Interviewer: The binder covers a mostly helical surface on an Abi-like protein from Tissierellia, where hydrophobic side chains lie among charged ones.

The target is: MSKPFKTYDEQIEILSSRGLNIDNPDNAKIILSQLNYYNLINGYKTPFLDLKVSTEDEDKYKDGSSFQEIFYLHEMDRELKEVVFFFITSF

The starting minibinder is: MLSKEERKKIAREVINFLKDLARRAAHDPTEEEIEEIIEELKAFIKDIKELEKAFPKYGPYFETMLVYMEEALREYEARREAKKAKKQ

How do they meet?

Designer: Binder helices 1 and 3 lie along the target stretch from E69 to I88. Every structure and outcome here is computed, not measured.

Interviewer: What is your verdict on the binder replacement F44L: help, hindrance or neither?

Designer: A large predicted hindrance, leaving no reliable pose. F44, in helix 2, has no steady target contact, so it may support the binder's own fold.

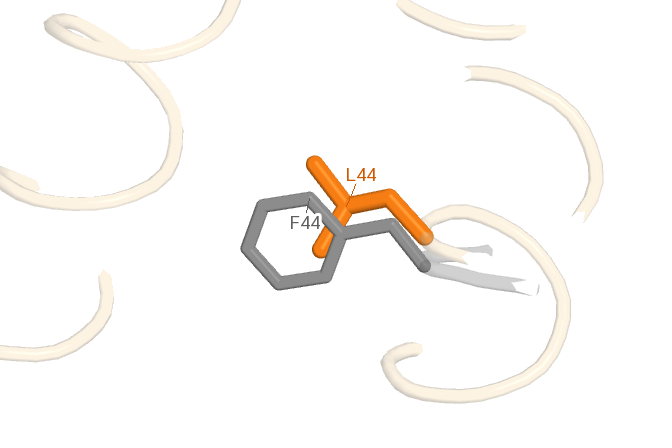
F44L, with no target residue near enough to draw; close-ups show old side chains gray, new ones orange and target residues blue. Throughout, dashed lines are the polar contacts of just the one model drawn; only those that persist from model to model count as bonds in the text.

Interviewer: How would you describe the impact of R7V on binding?

Designer: Positive, by prediction, so it becomes the current lead. In helix 1, R7 forms a salt bridge with target E69, while valine makes no lasting contact. Binder Y61 also stops packing against E69. These losses don't explain the gain.

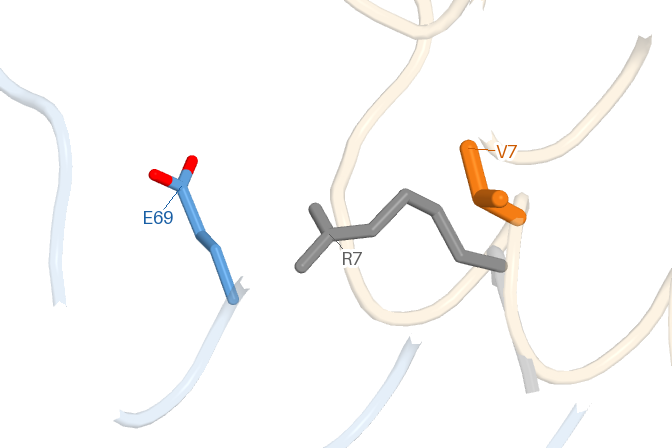
R7V beside target E69.

Interviewer: What is the expected affinity change for A22V?

Designer: A decrease. This helix 1 alanine rests on target F87. Valine reaches F86 too, but binder L18, A72 and E75 all lose target I88. The extra bulk may prop that end of the interface open.

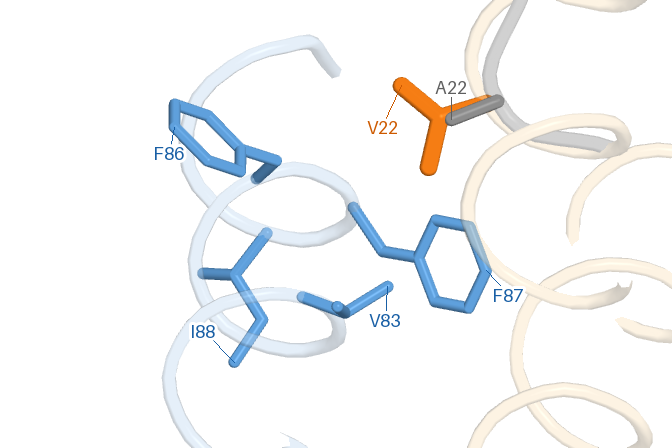
A22V with target V83, F86, F87 and I88.

Interviewer: Can the T64S variant out-bind the current lead?

Designer: No, it is predicted to tie. In helix 3, threonine packs against target M76 and D77, whereas serine hydrogen-bonds to D77. The new bond may offset the lost packing.

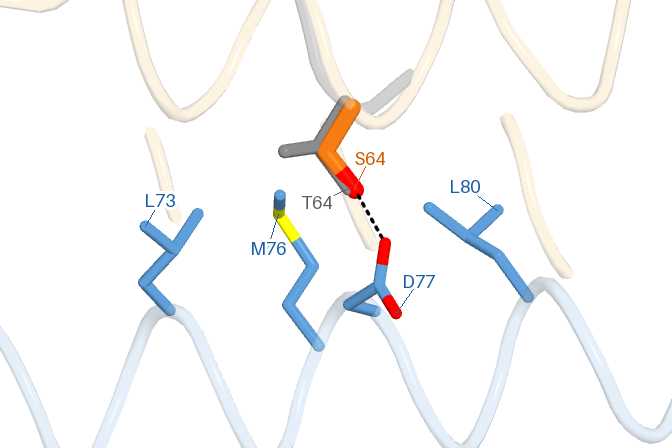
T64S with target L73, M76, D77 and L80.

Interviewer: Would K8Y bind less well than the current lead?

Designer: Yes, far less well in the prediction. Helix 1's K8 lies against target Y72. Tyrosine adds M76, while binder E75 loses distant target T89. Perhaps a rigid ring fits here less easily than a flexible chain.

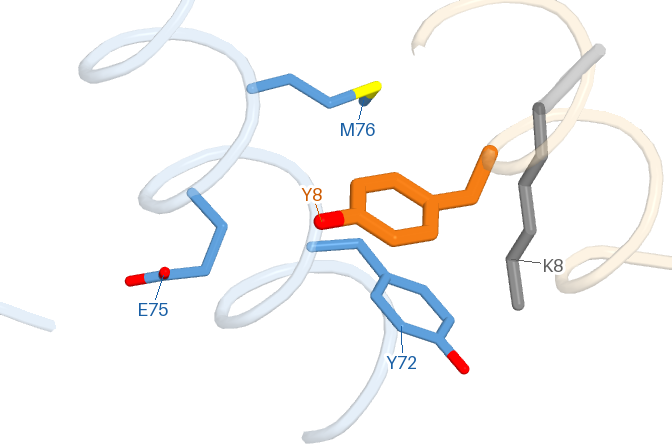
K8Y with target Y72, E75 and M76.

Interviewer: Does K4Y help, hinder or do neither?

Designer: Neither, as modelled. K4, early in helix 1, has no stable contact, and tyrosine reaches target E69. Binder A11 gains target Y72, and binder K19 a salt bridge to target E79, yet the lead stands.

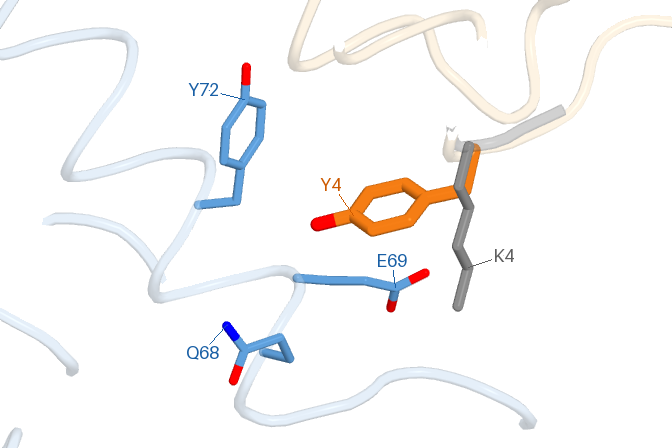
K4Y with target Q68, E69 and Y72.

Interviewer: What impact does A26M have?

Designer: Negligible, the prediction suggests. This helix 1 alanine only grazes target F91, and methionine finds no steady partner, so its length seems to go unused.

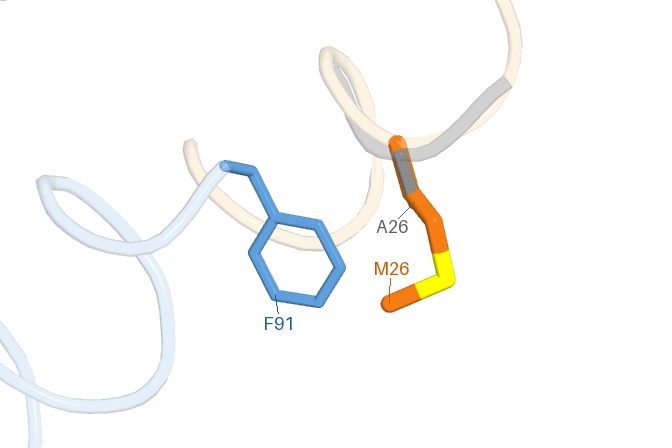
A26M near target F91.

Interviewer: What affinity change do you expect from Y68F?

Designer: A large decrease. From helix 3, Y68 hydrogen-bonds to target D77 and packs against D77, L80, K81 and V84. Phenylalanine, lacking the hydroxyl, keeps only V84 and picks up F87. Binder R79 also loses its hydrogen bond to the target's I88 backbone. The hydroxyl probably holds the ring in place.

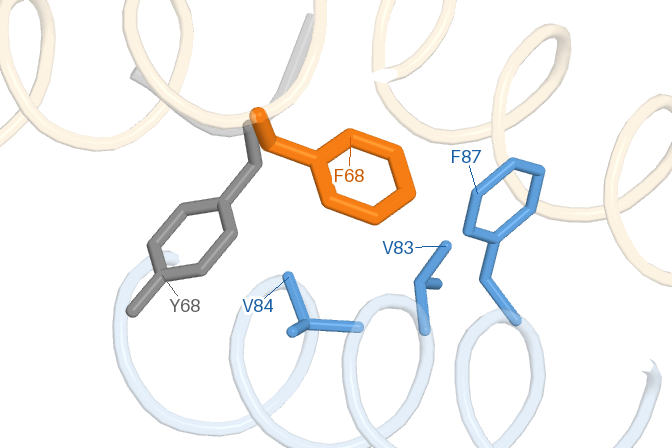
Y68F with target V83, V84 and F87, the old binder laid onto the new pose.

Interviewer: Can Y61H out-bind the current lead?

Designer: No, it is predicted to fall short. Helix 3's Y61 sits against target Y72, L73 and M76 and hydrogen-bonds to the E69 backbone. Histidine keeps all that and adds F48, so the contacts don't explain the drop. A smaller, more polar ring may suit this hydrophobic patch poorly.

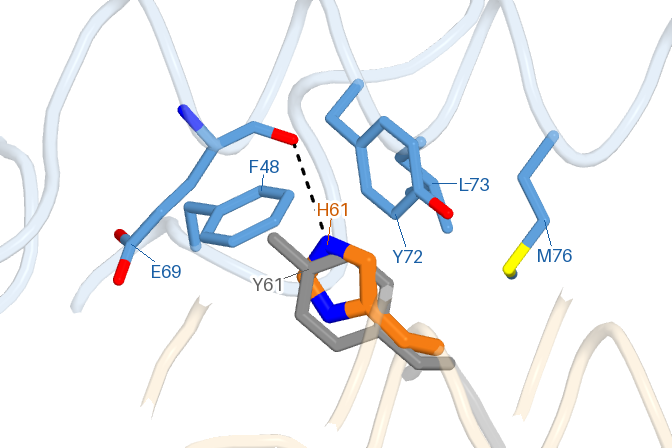
Y61H with target F48, E69, Y72, L73 and M76.

Interviewer: Would binder E75V weaken binding?

Designer: No, it should bind about as well, by prediction. This helix 3 glutamate touches target I88 and T89. Valine keeps only I88, and binder R79 loses its bond to that residue's backbone. Neither the charge nor those contacts appear essential.

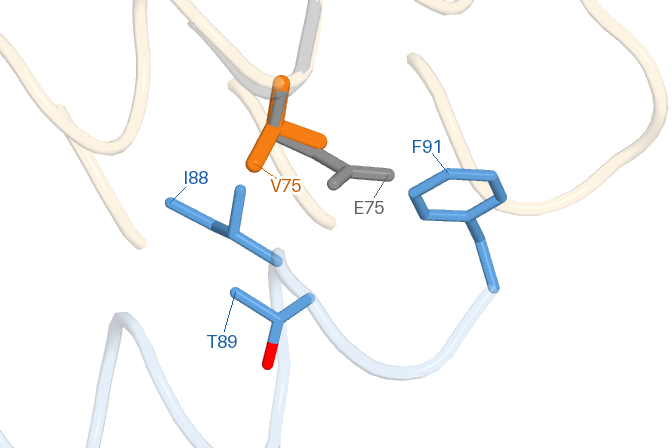
E75V with target I88, T89 and F91.

Interviewer: What is your verdict on K19R with Y68K?

Designer: A severe predicted hindrance, with no trustworthy pose. Helix 1's K19 ordinarily lies against target V83. Lysine at 68 could in principle pair with target D77, but lacks the ring that covers L80 and V84. That loss is a plausible cause, though the two replacements can't be separated.

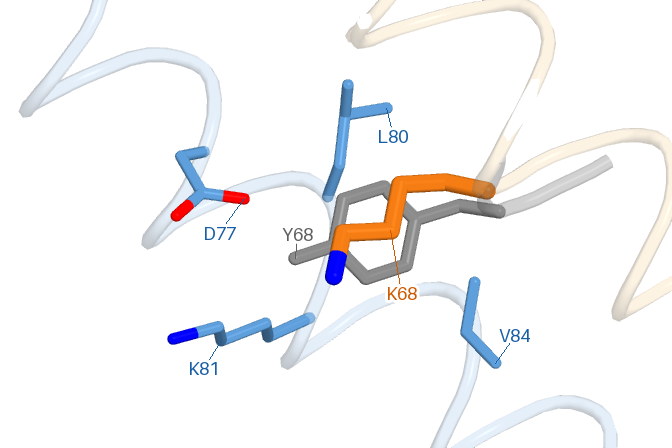
Y68K with target D77, L80, K81 and V84.

Interviewer: And the impact of L18N with K19R?

Designer: Strongly negative in the prediction, again without a dependable pose. Helix 1's L18 packs against target I88, a hydrophobic partner ill suited to polar asparagine. But K19R is in both paired variants and never appears alone, so it could share the blame.

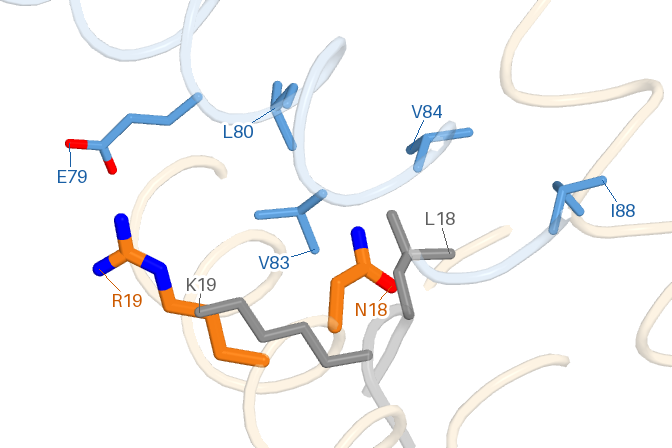
L18N and K19R with target E79, L80, V83, V84 and I88.

Interviewer: What is the expected affinity change for K4F with P60A?

Designer: An increase, making this the current lead, with R7V retained. Where lysine has no steady contact, F4 packs against target E69 and Y72, and binder A11 gains Y72 too. In helix 3, A60 keeps proline's contacts with target P47 and L73 but drops F48. Better cover of Y72 or a more relaxed helix could be responsible, but neither replacement can be credited alone.

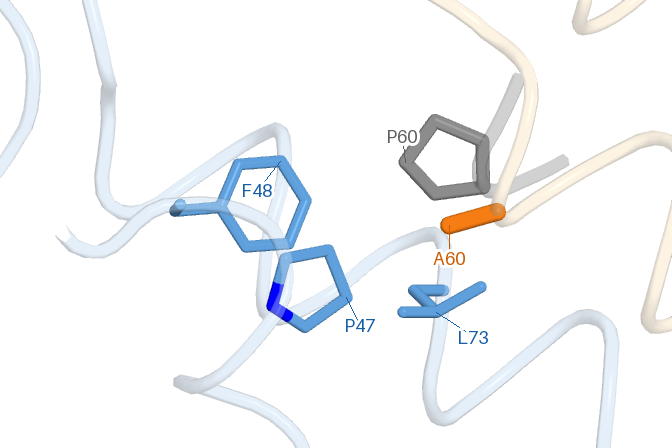
P60A with target P47, F48 and L73.

Interviewer: Can T64V out-bind that lead?

Designer: No, they tie in the prediction. Valine resembles threonine in shape and likewise packs against target M76 and D77. Taken with serine, this suggests the position accepts small side chains, polar or not.

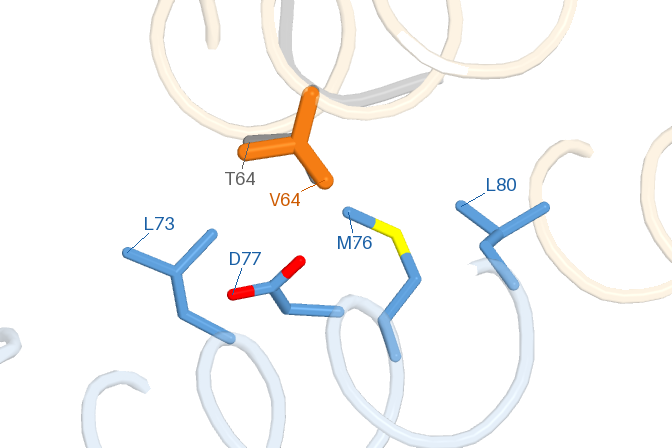
T64V with target L73, M76, D77 and L80.

Interviewer: Would Y61F bind less well than the current lead?

Designer: No, about as well, as computed. Phenylalanine gives up the hydrogen bond to the target's E69 backbone but packs against E69, and keeps F48, Y72, L73 and M76. Binder A60 loses target L73. Since histidine keeps the bond and fares worse, the hydrophobic ring seems to matter more.

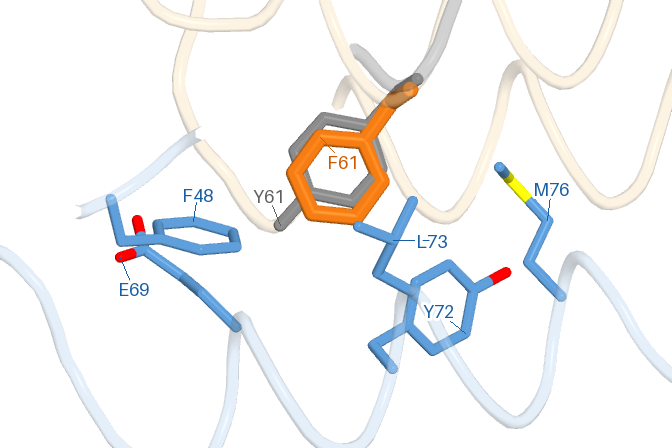
Y61F with target F48, E69, Y72, L73 and M76.

Interviewer: Is K8Y with R12M a help, a hindrance or neither?

Designer: A major predicted hindrance, and the pose shifts. Y8 spreads over target Y72, E75 and M76 but loses K8's backbone hydrogen bond to Y72. In helix 1, methionine reduces R12's salt bridge with target E79 to simple packing. Binder A60 leaves target P47 and L73. K8Y also fares badly alone, so the cost of R12M is unknown.

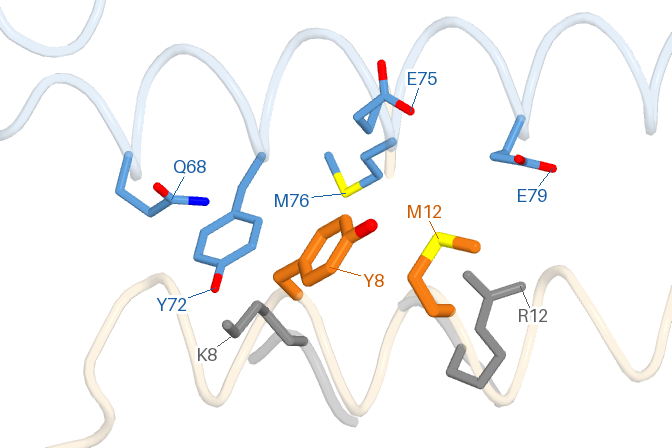
K8Y and R12M with target Q68, Y72, E75, M76 and E79.

Interviewer: Which design comes out best overall?

Designer: The one carrying K4F, R7V and P60A. It is predicted to bind far better than the start, with a confidently modelled interface.

Its sequence is: MLSFEEVKKIAREVINFLKDLARRAAHDPTEEEIEEIIEELKAFIKDIKELEKAFPKYGAYFETMLVYMEEALREYEARREAKKAKKQ

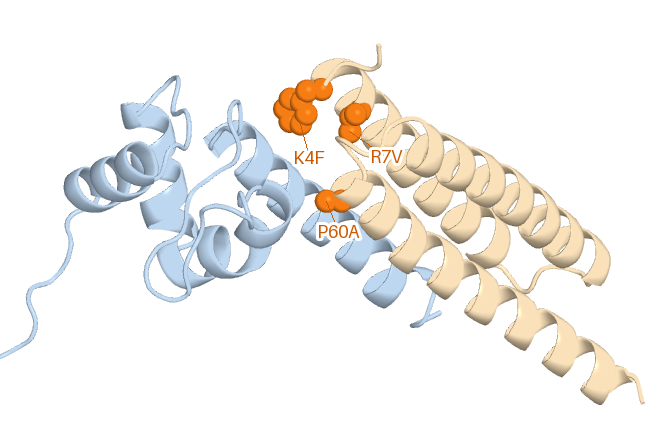
The final complex, target pale blue and binder pale orange, with side chains that differ from the start as orange spheres.

Interviewer: So what does this target want from a binder?

Designer: The predictions favor two aromatic anchors on helix 3: tyrosine at 68, bonding to target D77 and covering L80 and V84, and tyrosine or phenylalanine at 61, against target Y72, L73 and M76. They favor valine over arginine at 7, and F4 together with A60. Binder 64 accepts serine, threonine or valine, while 26 and 75 seem tolerant.

On helix 1, they favor keeping lysine at 8 and a small alanine at 22. The best design also retains R12 against target E79, L18 against I88 and K19 against V83, though none is varied alone. The predictions argue against tyrosine at 8, valine at 22, histidine at 61, losing the hydroxyl at 68, and swapping F44 for leucine, even though it sits away from the interface.